Side chains at the interface of a minibinder and a DUF4136 protein

A tyrosine on one strand of the target, surrounded by residues from two binder strands, is the landmark of this site. The target is a DUF4136 domain-containing protein from an unclassified Deinococcus, and its partner is an 87-residue minibinder. All structures and binding effects here are computed, not measured.

Target sequence: MRRLLALTALLPPTVHAAPTVRAPNLAALNQGQILCYDAIVEIDRREDAPKVRQAEEQIAAALRGLGLRAQEFDAAERCHRVLAFTFRMNNIGAPMLYKASLELQTLMAYDGDVDINVATIWDTEHWGADRQEVTPARVSALFREILTEQLQTFKDDYRSLASAGSRS

Starting binder sequence: MKPLKVKYLSASGKELTVEIPAEVLEYLLQFPDEFKFFRIPVTLPDGTIATITIPREILENVDELGDNDGDLLDDGVKVDHRRYRFR

Folding the sequences together gives this model.
């Protein structure tokens, strides 16, 4: 009967955005395996296919720039690691609300559960609101800004592994 | 109430196990029934921190769970990578 003081167990729906703390977990990507990637963009409960394609292109370019072998996620293919981007906005009506995350997933299963799930070993999250519905141009700008920022955080964290000097 | 065992695929590609203590599970069950799943940070055996999603149903039935000897590297089992990405 021990009291375990979990660092952040008090707010279960909250996703942590502390990339420097989890940057060491990106060492998983140095194993030479193909990294799968996936993007979800939903605006007002509808998929925005052009923005999905934009996200996929930018993610692929970022991974290539880091020298990582990557492929688009295929639902029929098993991926051990997935870099997953999610952007969701409710814009119609006030207030406008959005949440976006970029996360690295690995495989996980609970004891007694036959299904295989995922756990997040790295992530960055951004959310916000506006009192008023925003224009389509503002939606596109937010999407681009957030995607660029989250990919830059990922790149900075990954590159920090090369300069750490303490990979024992 | 017994602790919840979780298997995960480590950075080196090995299956490792971590336990979620019973007192954490009991705390989570105090939340209203509207909370259908919980996202919690877990310190893994190698010292890294992962976020896992625990469905409320798993917590409610933890004492009835059997051992799971499943192989995370078995490519025959499909994985829903999107299941909890929203909410």

That tyrosine is target Y110. The binder's first strand pairs with target L107, A109 and D111, its fourth strand pairs with T120, and its long terminal loop reaches across to target F73 and D38. Each variant is made from, and compared with, the best design so far.

Variant 1. Problem: What follows from A50->L + L73->R, in the binder's fourth strand and terminal loop? Solution: The pair is predicted to be strongly deleterious and is dropped. Binder A50 rests against target I121, while L73 grazes target R78 and H80. Leucine may crowd the strand contact, but the variant has no reliable modelled placement to confirm this.

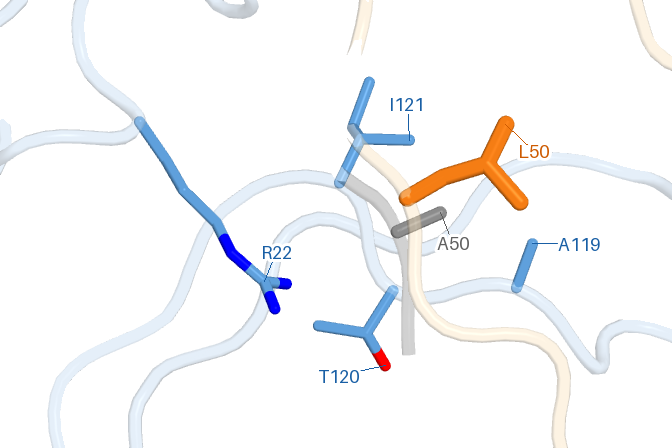
A50->L near target R22, T120 and I121, with the old side chain gray, the new one orange and target residues blue. Dashes in these pictures mark polar contacts in a single prediction; a bond that most other predictions lack is treated as absent in the text.

Variant 2. Problem: How does the binder fare with E23->I + L73->V, in its first helix and terminal loop? Solution: It is inferior by the score, so the starting design stays. Binder E23 has no stable target contact, and L73 only brushes the target. The variant's position is uncertain, and these sparse contacts do not explain the loss.

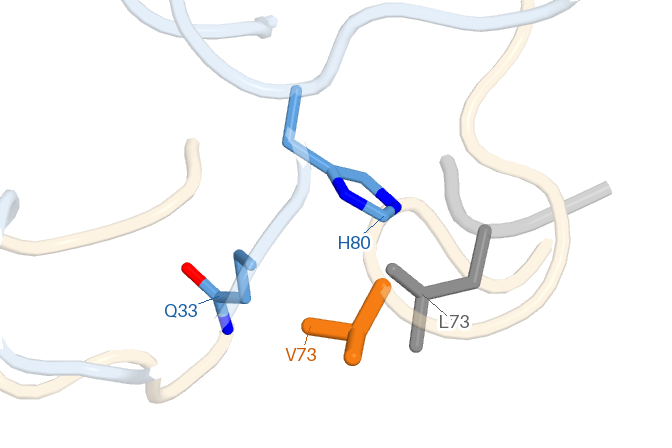
L73->V with target Q33 and H80.

Variant 3. Problem: What do the loop replacements D74->E + H81->F do? Solution: They are far inferior by the score and are discarded. The backbone of binder D74 hydrogen-bonds to target R78, and binder H81 lies among target F73, C79, V82 and V118. Phenylalanine looks suited to that nonpolar patch, yet no dependable complex emerges, and either replacement could be responsible.

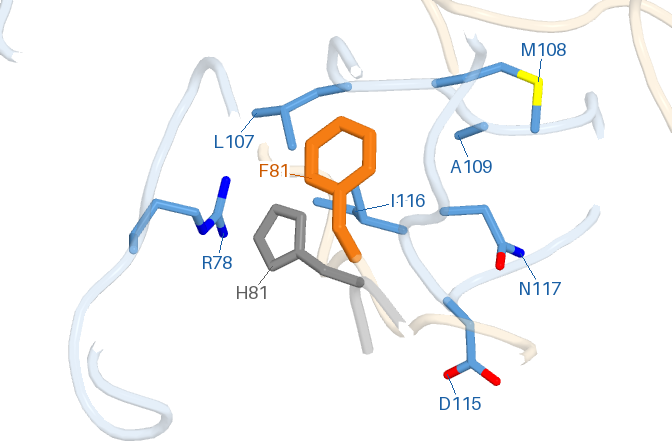
H81->F, with the variant overlaid on the earlier pose, and target R78, L107 and I116.

Variant 4. Problem: And G76->D + H81->Y, in the same loop? Solution: This pair is predicted to be beneficial and is carried forward. Binder residue 76 skims target R78 before and after. Binder Y81 keeps histidine's packing against target F73, C79 and V82, gives up V118 and Q105, and hydrogen-bonds to the C79 backbone. Binder K78 and D80 also gain backbone pairing with target I116. A ring with a hydroxyl plausibly suits this patch, though its effect is not isolated.

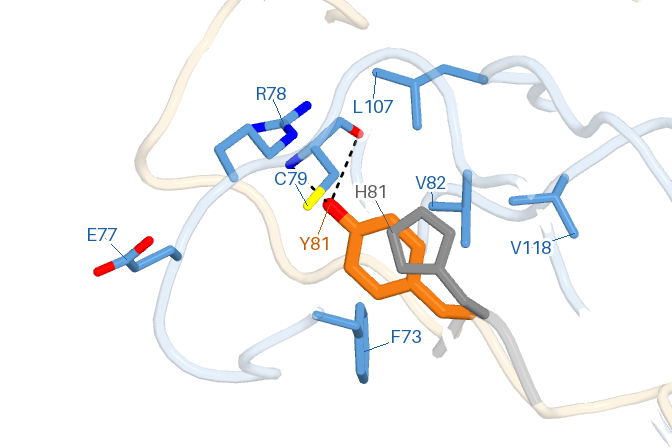
H81->Y with target F73, C79 and V82.

Variant 5. Problem: Where does K78->Q + F86->Y, in the loop and at its end, leave the design? Solution: It is superior by the score and becomes the best design so far. Binder Q78 retains the backbone bond to target I116 and adds contact with D115. Binder Y86 still leans on target I40, trading packing against E42, T86 and R88 for a backbone hydrogen bond to R88. Binder R83 gains a hydrogen bond to target Y110. The added polar links may help, but the credit cannot be divided.

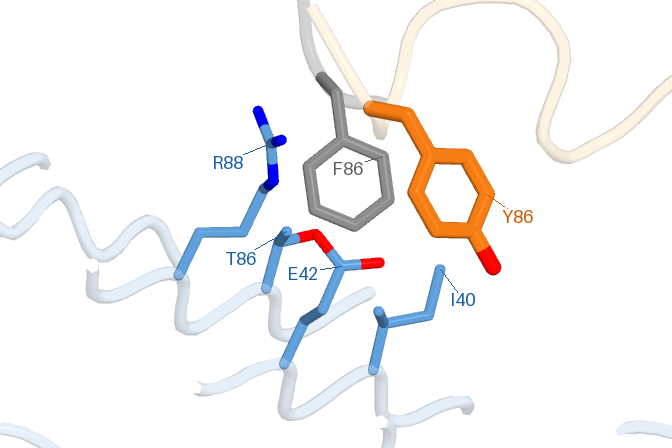
F86->Y with target I40, E42, T86 and R88.

Variant 6. Problem: What is the effect of L9->I + D74->N, in the first strand and the loop? Solution: It is predicted to be strongly deleterious, and neither is kept. Binder L9 nestles against target H80 and L107, and binder D74 bonds to target R78 through its backbone. Isoleucine branches nearer the main chain and may fit poorly, though the new complex is too uncertain to show it.

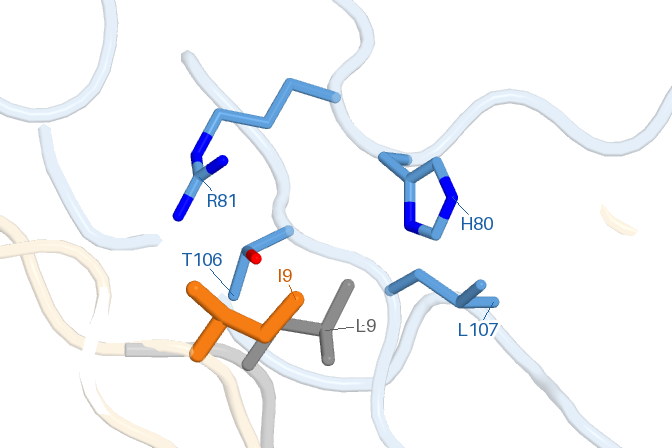
L9->I with target H80, R81, T106 and L107.

Variant 7. Problem: Suppose the loop takes V79->M + R82->F; what then? Solution: The variant is far inferior by the score and is set aside. Binder M79 keeps target R78 but exchanges L107 and I116 for C79. Binder R82 forms a salt bridge with target D38, whereas F82 settles among target F73, V82, L107 and V118. The new nonpolar packing apparently fails to repay the lost contacts.

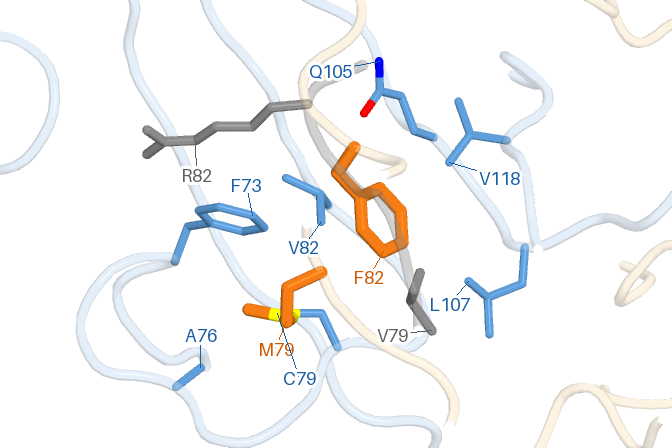
V79->M + R82->F, with the old binder overlaid on the new pose, and target F73, C79, V82 and V118.

Variant 8. Problem: How does A50->G + D80->E, in the fourth strand and the loop, compare? Solution: By the score it is far inferior, and it is dropped. Binder A50 now only grazes target R22, T120 and I121, while binder D80 pairs with target I116 close to the negative D115. Glycine may loosen the strand, and glutamate retains the like charge, but no trustworthy placement tests either idea.

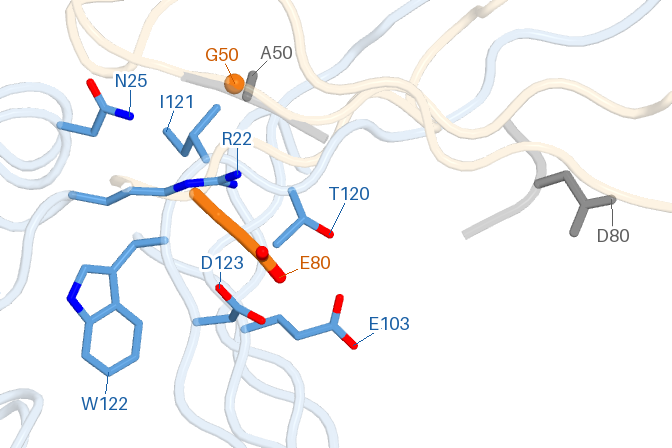
A50->G + D80->E, with the variant overlaid on the earlier pose, and target R22, T120 and I121.

Variant 9. Problem: What comes of the loop replacements L65->I + R82->P? Solution: They are predicted to be highly deleterious and are not retained. Binder residue 65 touches target D111 and G112 either way. Binder P82 meets target V118 in place of D38 and I40, and binder R83 loses its links to target Y110 and D113. Proline removes a charge and restricts the backbone, which may unsettle this stretch.

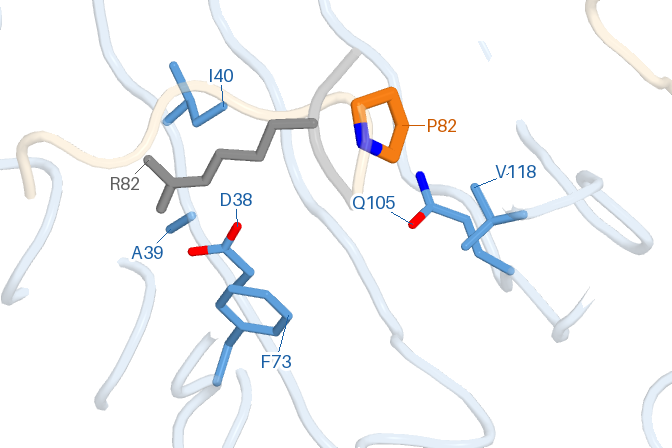
R82->P with target D38, I40 and V118.

Variant 10. Problem: What about L9->I + D71->N, in the first strand and the loop? Solution: The result is far inferior by the score, so the best design so far stands. Binder I9 keeps the backbone pairing with target L107 but loses leucine's packing on H80 and L107. Binder residue 71 loses a faint contact with target I116. Both variants containing I9 fare badly, suggesting that leucine's shape matters, although neither tests it alone.

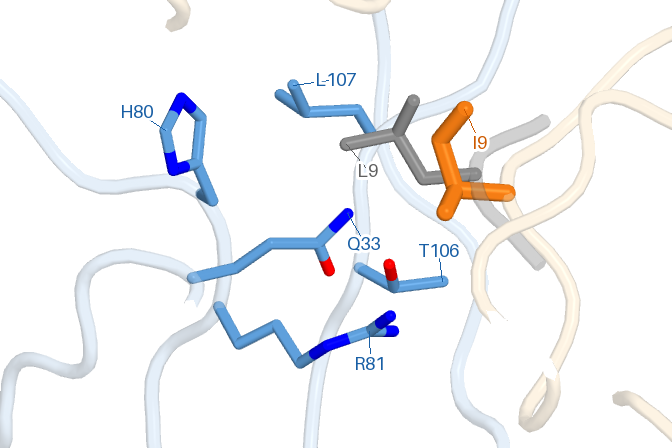
L9->I with target Q33, H80, R81 and L107.

Variant 11. Problem: How do the strand replacements K7->L + A50->G turn out? Solution: They are predicted to be strongly deleterious and are discarded. Binder K7 both pairs with and rests on target A109, while A50 makes only glancing contacts. No new contacts can be assigned with confidence. Glycine again accompanies a loss, as leucine does at position 50, so a small side chain may fit best there.

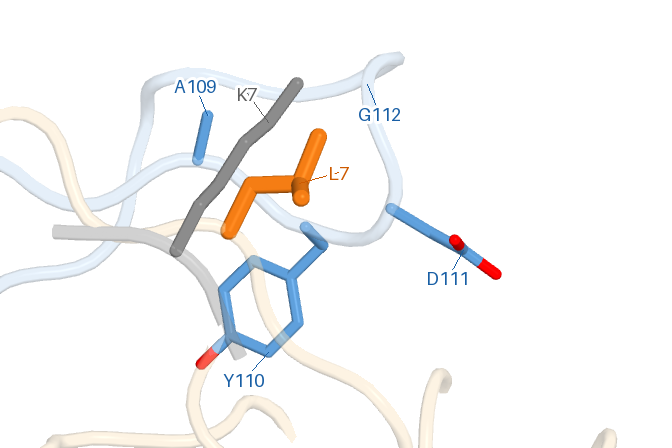
K7->L with target A109, Y110 and D111.

Variant 12. Problem: What does L44->E + Y81->T, in the third strand and the loop, produce? Solution: A design far inferior by the score, which is not kept. Binder residue 44 has no lasting target contact in either form. Binder T81 reaches target V82, Q105 and V118 but loses F73 and C79. Threonine may be too small for the patch, or the new charge at 44 may disturb the binder's fold.

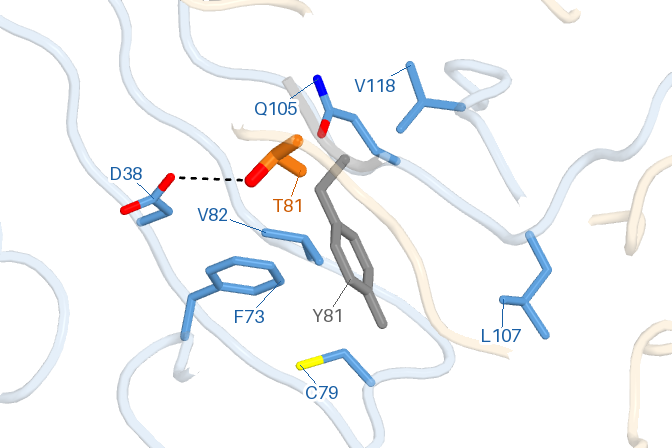
Y81->T with target F73, C79, V82, Q105 and V118.

Variant 13. Problem: How does the design respond to D74->Y + D80->N in the loop? Solution: The change is predicted to be highly deleterious and is dropped. Binder D74 and D80 use their backbones to bond to target R78 and I116, respectively. Asparagine should ease repulsion from target D115, yet the variant finds no convincing placement. Every replacement tried at D74 accompanies a loss, so it may help shape the loop.

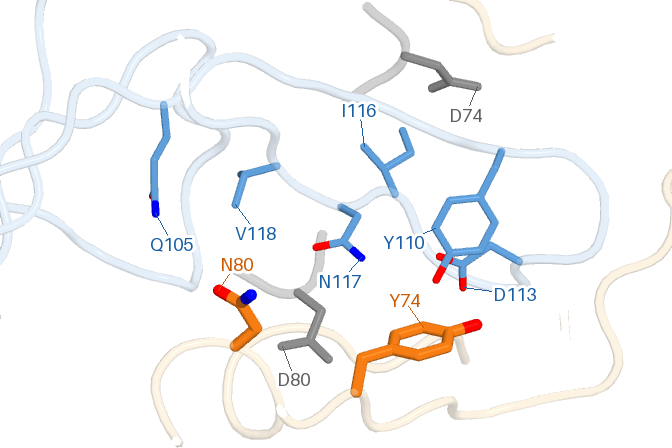
D74->Y + D80->N, with the variant overlaid on the earlier pose, and target Y110, D113 and I116.

Variant 14. Problem: What happens with Y8->I + Q78->K, which alters the first strand and restores a loop lysine? Solution: The variant is superior by the score, and both replacements are carried forward. Binder I8 lies against target M108, as tyrosine does. Binder K78 keeps its bond to target I116 but no longer packs against D115. Binder A11 shifts from target A28 to N25, and binder A11 and S12 gain backbone hydrogen bonds to target Q31. Isoleucine favors strands and may help seat this segment, though the pair is only tested together.

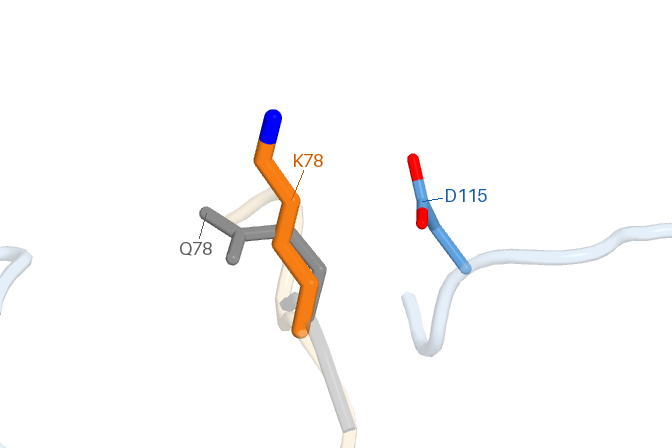
Q78->K with target D115.

Variant 15. Problem: Where does L4->F + G13->S, in the first and second strands, lead? Solution: It is predicted to be strongly deleterious and is set aside. Binder F4 contacts target Y110, as leucine does. Binder S13 turns glycine's light touch on target Q31 into a hydrogen bond, but binder L9, S12 and G66 lose backbone bonds to target R81, Q31 and G112, respectively. Those losses may outweigh the gain.

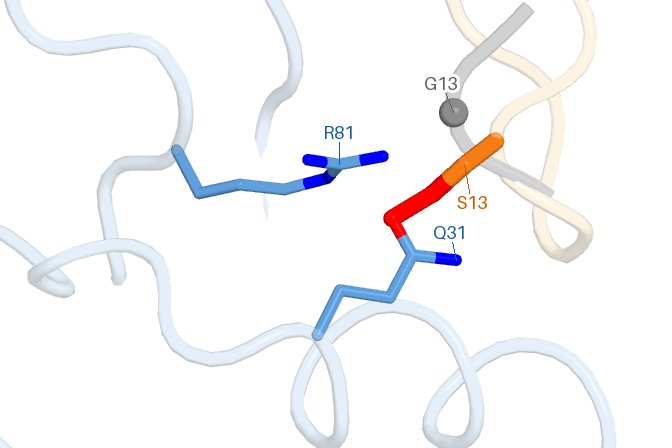
G13->S with target Q31 and R81.

The overall best is variant 14, which differs from the start by Y8->I + G76->D + H81->Y + F86->Y. It is far superior to the start by the score, and its interface is predicted with confidence.

Final binder sequence: MKPLKVKILSASGKELTVEIPAEVLEYLLQFPDEFKFFRIPVTLPDGTIATITIPREILENVDELGDNDGDLLDDDVKVDYRRYRYR

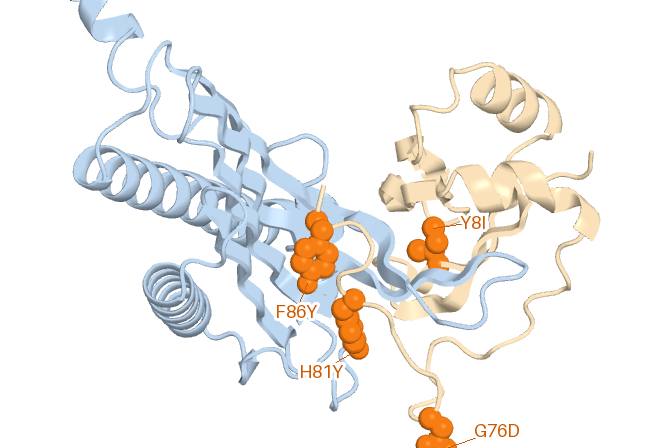
The final complex, with the target pale blue, the binder pale orange and side chains that differ from the start as orange spheres.

What, then, does this target want? The predictions favor backbone pairing along target L107, A109, D111, I116 and T120, supported by nonpolar side chains: binder L4 on target Y110, V6 and I8 on M108, L9 on H80 and L107, and V79 on L107 and I116. They favor tyrosine at binder 81, against target F73, C79 and V82, and arginines at binder 82 and 85, facing target D38. They disfavor isoleucine at binder 9, phenylalanine or threonine at 81, and replacing binder A50, D74 or R82. Because the replacements come in pairs, each single-position preference remains an inference.